The target is the JetD C-terminal domain-containing protein of the Wadjet system in Clostridium perfringens. Its site combines helices bearing aromatic and charged side chains with neighboring strands and loops.

Target sequence: MYLGDIDYEGIVIYESFYKYFSNKYNVKPFVNGYIKMIDKVEVLDFELPLTKDGQNRNIQDIFFANFNLAYKSRIHNILEDNLYIPQEILNIKDL

Starting minibinder, 92 residues: QKSIIEEVAEFFTNYLKRNARPGLTFRVSIFIQDGDDKYLLNAAHEYLYEDKDKGEYVYDLDLNLYKKAPTDDPFDYYFFDSRTMRIFAPAN

Predicted structure:
Amino acid sequence: MYLGDIDYEGIVIYESFYKYFSNKYNVKPFVNGYIKMIDKVEVLDFELPLTKDGQNRNIQDIFFANFNLAYKSRIHNILEDNLYIPQEILNIKDL
Amino acid sequence: QKSIIEEVAEFFTNYLKRNARPGLTFRVSIFIQDGDDKYLLNAAHEYLYEDKDKGEYVYDLDLNLYKKAPTDDPFDYYFFDSRTMRIFAPAN
């Protein structure tokens, strides 16, 4: 299971990782971890940082296919607002 | 035969060489199940500088592999392996 930042490049890296390893390994995102990142932002009313400059934004449907419509929309809204969720928002106790 | 830490290192090395730019950063946690064994692999990279004479970006890539101890504590991981490498990636 794979867990990284919720930003354009973080999603692109996951999709590249999936393509590279999926023939040999069962590759999945840590969906529950990503959901907890998203929920923690909402619960804590956390001020999200701006998306870093120059990110690869060529996202396919490999990452998003793992989420229901509600979480897809929440992630898309964050990205479209030029914001991101750093994975450091989670600690081991949240898992 | 490559270990999983070496295979992941190869992936991120290739990714950096294809996608290098100033400010490219990532931190990734990979939870691995291998039969009854569980591992946590943390991968991170840091941009260091541009070598303009060679037309390259220079990064450090750090991978740290932890193994789950055979205890009931879900947080009982111990250091198992690491890789640290310097990546020279074309600036084009």

At the outset, the binder's first helix lies against target I13, F17, Y20, F21 and Y25, while its first strand pairs with target M1 and L3. None of these binders was made or assayed, so structures and outcomes alike are computed. Each variant alters the best binder so far, the incumbent, and is carried forward only if it scores above it.

## Variant 1

What does H45→A + A91→V, in the second strand and a loop, do?

Prediction: Computed binding goes up, and this becomes the incumbent. Neither position touches the target steadily before or after, so the contacts do not explain the gain.

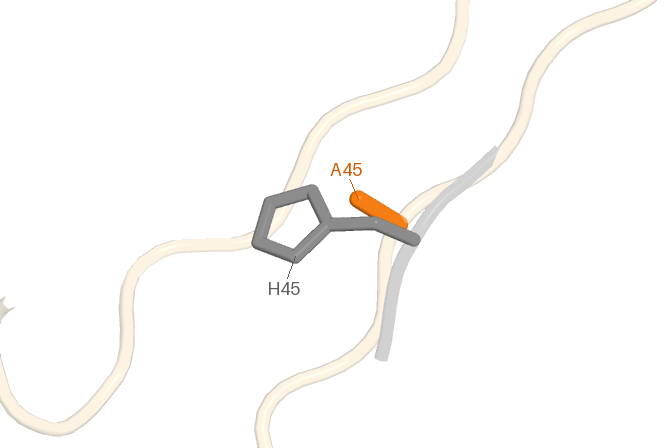
H45→A, with the old side chain gray and the new one orange; target residues, blue in close-ups, are too distant to appear here. The close-ups each come from a single predicted structure, whose polar contacts are dashed; some don't hold up in repeat predictions, and the text doesn't count them.

## Variant 2

Does T84→S, in the fourth strand, matter?

Prediction: Computed binding is essentially unchanged. The replacement removes a methyl group from a residue with no lasting target contact, although elsewhere binder V8 now meets target F17.

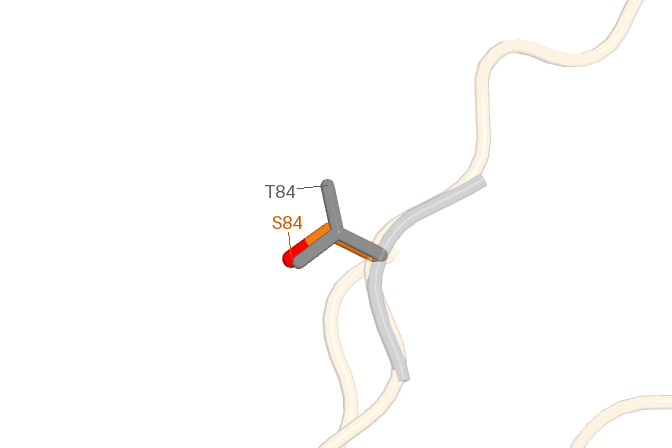
T84→S, with no target residue near enough to draw.

## Variant 3

How does T25→N + D36→S, in the first strand and a loop, fare?

Prediction: It scores level with the incumbent. Neither the old nor the new side chains engage the target steadily, which may be why losing a charge matters little.

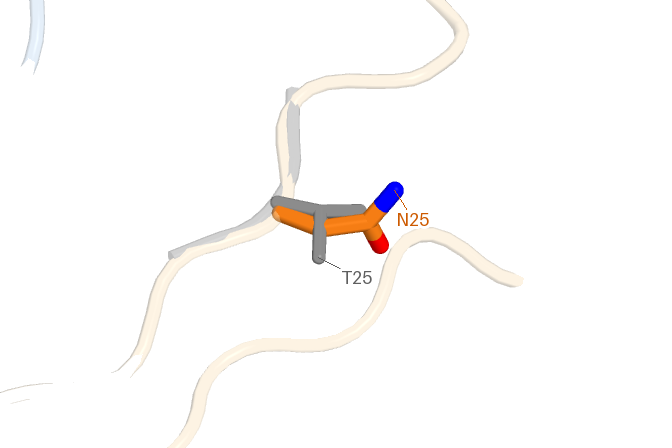
T25→N, with no target residue in range.

## Variant 4

What follows from F11→Q + I30→A, in the first helix and first strand?

Prediction: The modelled interaction stays about as strong. Binder F11 lay against target S16, F17, Y20 and F21; glutamine keeps Y20 and F21 and hydrogen-bonds to S16. Binder A30 retains target F17 and adds Y14. The binder shifts, bringing its V8 and F12 onto target F17, perhaps compensating for the missing ring.

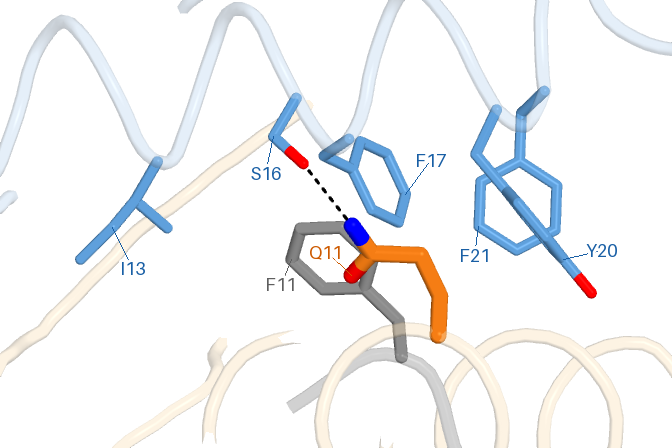
F11→Q beside target I13, S16, F17, Y20 and F21.

## Variant 5

What happens with K52→E + T84→S, in a loop and the fourth strand?

Prediction: The calculation shows no real preference. Binder position 52 reverses its charge but, like position 84, has no steady partner on the target.

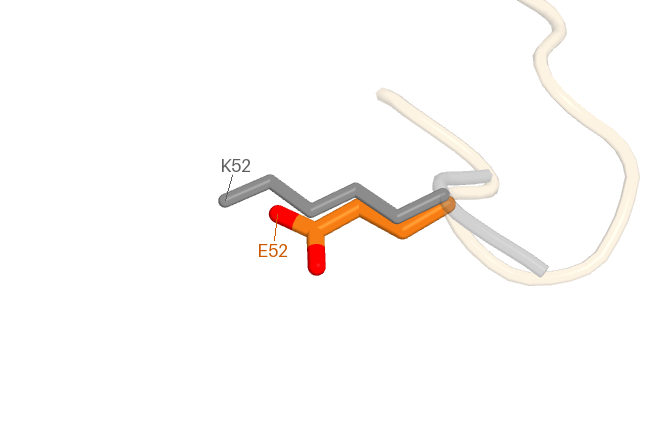
K52→E, with no target residue close enough to show.

## Variant 6

How does F31→Y + F75→L, in the first strand and a loop, compare?

Prediction: It roughly ties the incumbent. Binder Y31 preserves the backbone hydrogen bond to target M1 and the packing against M1 and F30, while leucine still reaches target I92. Similar side chains seem to do similar jobs, though binder R27 loses its salt bridge to target E88.

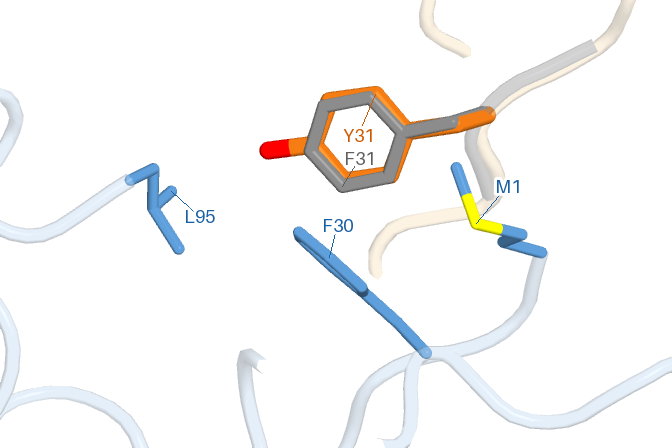
F31→Y with target M1, F30 and L95.

## Variant 7

What about K17→R + F31→Y, in the first helix and first strand?

Prediction: Computed binding holds steady. Binder position 17 stays positive and off the interface. Tyrosine again reproduces phenylalanine's contacts with target M1 and F30, suggesting that its hydroxyl adds little.

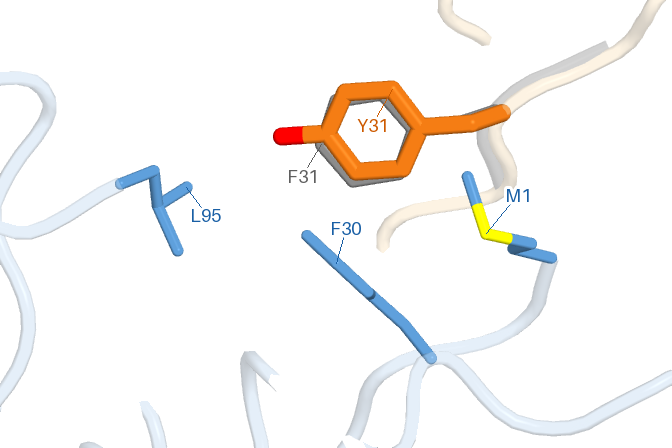
F31→Y in this variant, near target M1, F30 and L95.

## Variant 8

What is the effect of E7→I + L24→N, in the first helix and the following loop?

Prediction: The modelled interface deteriorates. Binder E7 formed a salt bridge with target K24 and a hydrogen bond with Y25; isoleucine can form neither and touches only F21. Asparagine only grazes target E9, where leucine had packed. Binder I4 and V8 also leave target Y25 and F21, so a loosened helix may outweigh new contacts with target Q55 and N56.

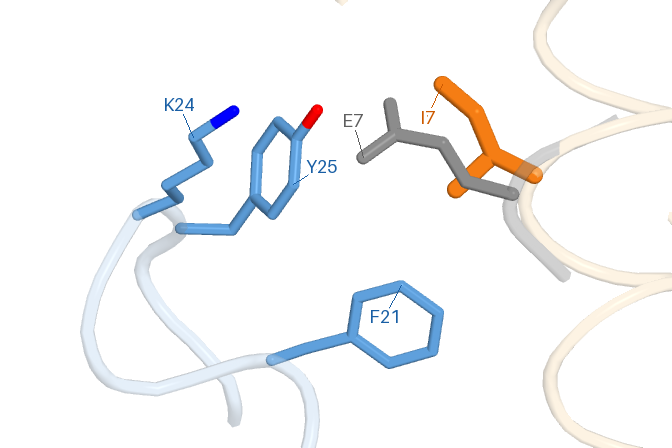
E7→I facing target F21, K24 and Y25.

## Variant 9

How does the same helix and loop respond to I4→E + R21→K?

Prediction: Computed binding goes down. Lysine keeps arginine's salt bridge to target E9 and hydrogen bond to the G54 backbone. Glutamate, however, scarcely reaches target Y25, whose ring binder I4 rested on. Lost hydrophobic packing is a plausible cause, but neither replacement is tried alone.

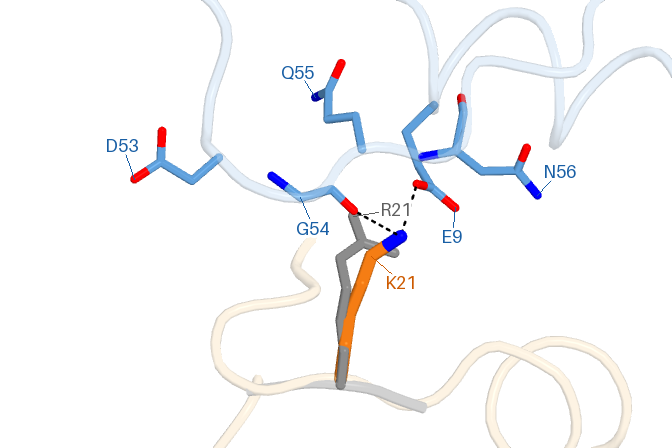
R21→K among target E9, D53, G54, Q55 and N56.

## Variant 10

Where does E7→F + L24→K, again in that helix and loop, stand?

Prediction: It scores below the incumbent. Lysine gains a salt bridge to target E9, but phenylalanine keeps only target F21, giving up K24 and Y25. Binder I4 and V8 again lose their packing. As in variant 8, the missing polar bonds of binder E7 may be responsible, although position 24 changes both times.

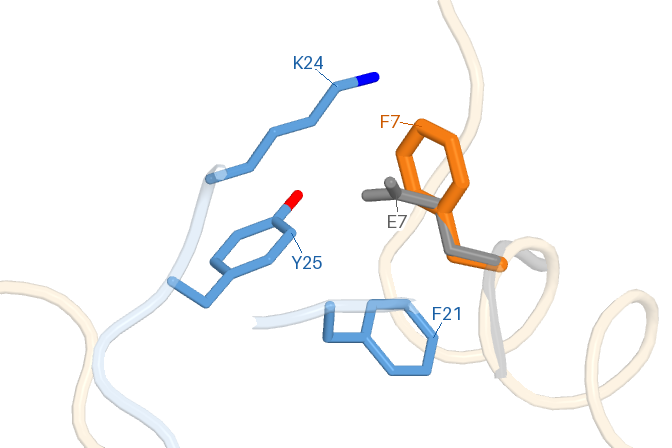
E7→F alongside target F21, K24 and Y25.

## Variant 11

Does the loop replacement F75→W make a difference?

Prediction: The modelled interaction is much the same. The larger ring keeps target I92 and extends to L95, yet the added hydrophobic contact brings no evident benefit.

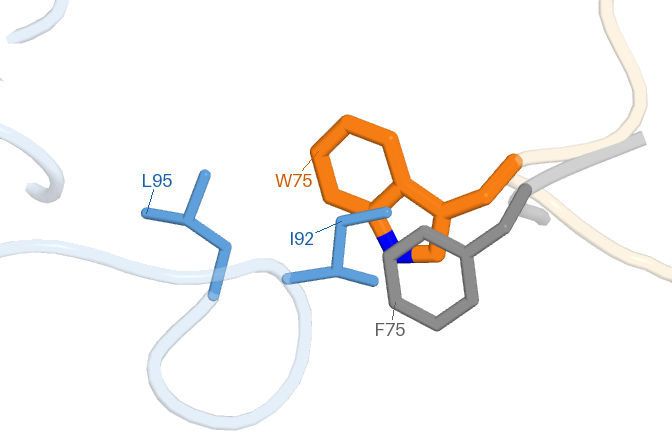
F75→W with target I92 and L95.

## Variant 12

What comes of K52→Y + S82→G, in a loop and the fourth strand?

Prediction: It scores on a par with the incumbent. Both the added ring and the flexible glycine fall at positions that remain without steady target contact.

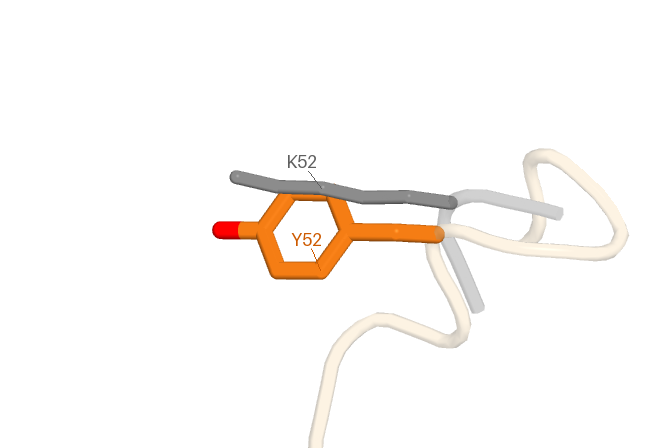
K52→Y, with no target residue within drawing distance.

## Variant 13

What does the loop replacement F75→D do?

Prediction: The modelled interface improves, giving a new incumbent. Aspartate abandons target I92 and finds no steady partner, and the binder repositions. Its F12 now lies against target I13 and F17, and its V8 moves from target F21 to F17, while binder E10 and Y15 let go of target Y20 and S16. In this arrangement binder F31 pairs with the backbone of target K28 instead of M1. The gain probably comes from the new placement rather than any bond made by aspartate.

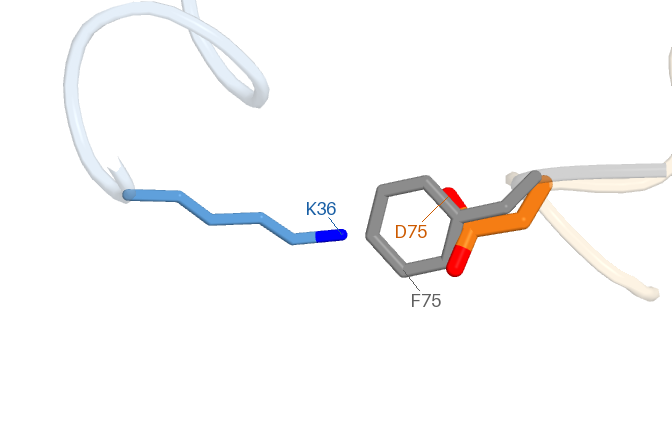
F75→D near target K36, with the old binder overlaid on the new pose.

## Variant 14

How does L41→Q + D75→I, in the second strand and a loop, fare?

Prediction: The calculation disfavors it. Binder L41 packed against target F17, a contact that polar glutamine loses. Isoleucine settles on target I92 and K93, the loop's starting partners, and the binder shifts, taking its F12 off target I13 and F17. Either replacement could be undoing the previous arrangement.

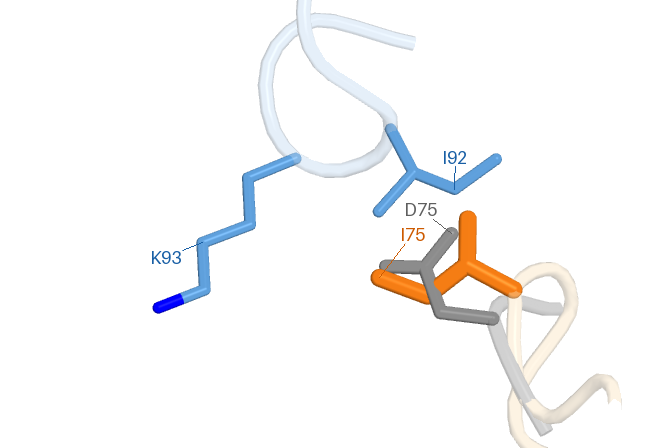
D75→I by target I92 and K93, with the old binder superimposed on the new pose.

## Variant 15

What results from R21→Y + I30→Y, in a loop and the first strand?

Prediction: Computed binding hardly moves. Binder Y21 trades the salt bridge with target E9 for a hydrogen bond, and rests on G54 and Q55. Binder Y30 keeps target Y14 and F17, adding V27 and a hydrogen bond to the Y14 backbone. Losses between binder F12 and target I13, and binder R27 and target D5, may offset the gains.

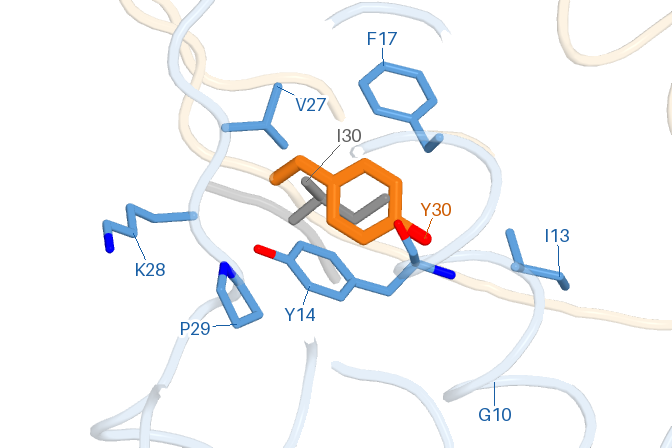
I30→Y amid target residues including I13, Y14, F17 and V27.

## Variant 16

How does F31→E + D75→F, in the first strand and a loop, compare?

Prediction: The modelled interaction gets stronger, and both replacements are carried forward. Glutamate maintains the backbone pairing and packing with target K28 and also touches F30. The restored phenylalanine, unlike aspartate, packs against target F30, N32, G33 and K36, a different patch from its original one. Binder N42 also meets target Y2. Covering the new patch may help, but the replacements' contributions cannot be separated.

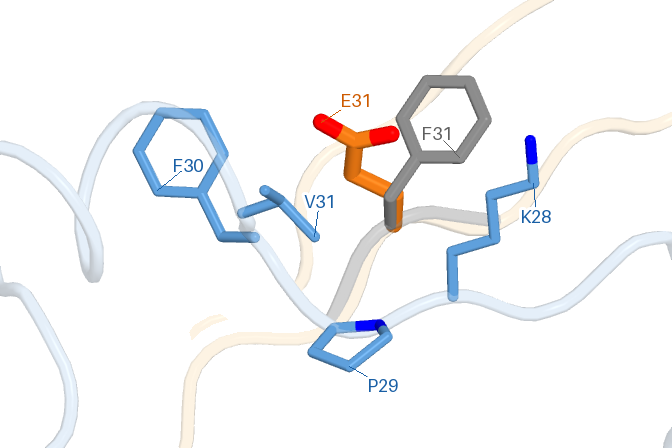
F31→E along target K28, P29, F30 and V31.

## Variant 17

What happens with Q33→F, in the first strand?

Prediction: Computed binding goes down sharply. Binder Q33 paired with the backbone of target N26; phenylalanine instead lies against target M1. The binder moves, its F12 leaving target I13 and F17 and its R27 losing backbone pairing with target D5. The ring may favor a placement that disrupts both strand pairing and helix packing.

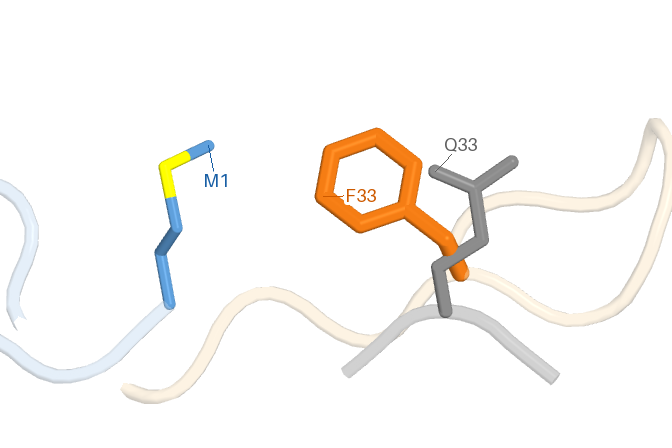
Q33→F next to target M1, with the old binder laid over the new pose.

## Variant 18

What about E31→A + Q33→E, both in the first strand?

Prediction: It scores about even with the incumbent. Alanine gives up packing against target K28 and F30, while glutamate adds a hydrogen bond to target N26. Both positions keep their backbone pairing, which may matter more than these side chains.

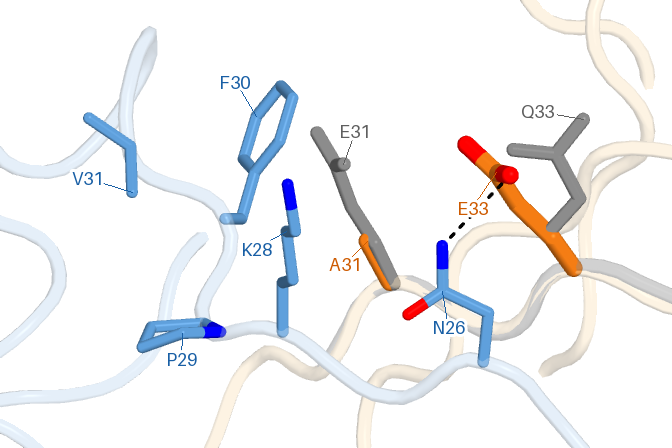
E31→A + Q33→E opposite target N26, K28, P29, F30 and V31.

## The resulting design

Variant 16 is the best overall, with predicted binding far above the start. Its net replacements are F31→E + H45→A + A91→V, since binder position 75 returns to phenylalanine.

Final sequence: QKSIIEEVAEFFTNYLKRNARPGLTFRVSIEIQDGDDKYLLNAAAEYLYEDKDKGEYVYDLDLNLYKKAPTDDPFDYYFFDSRTMRIFAPVN

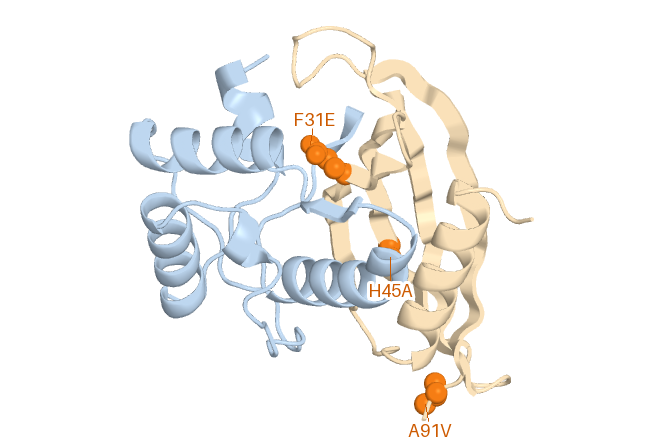
The final complex, with the target pale blue, the binder pale orange and side chains that differ from the start as orange spheres.

## What this target wants

The predictions favor hydrophobic cover over target I13 and F17, supplied by binder V8, F11, F12, F26, V28, I30, I32 and L41. There is some latitude: variants containing Q11, A30 or Y30 hold level. Polar partners flank this patch, with binder E7 bonding to target K24 and Y25, binder Y15 and R21 to target E9, and binder R27 to target D5 and E88.

They also favor backbone pairing of binder positions 27, 29, 31 and 33 with target D5, F30, K28 and N26, respectively. Glutamate or alanine fits at binder position 31, and glutamine or glutamate at 33. The best model places binder F75 by target F30 and K36 rather than I92.

The clearest thing to avoid is phenylalanine at binder position 33. On the less certain evidence of paired replacements, the predictions also favor keeping binder positions 4, 24 and 41 hydrophobic and not exchanging E7 for a nonpolar side chain.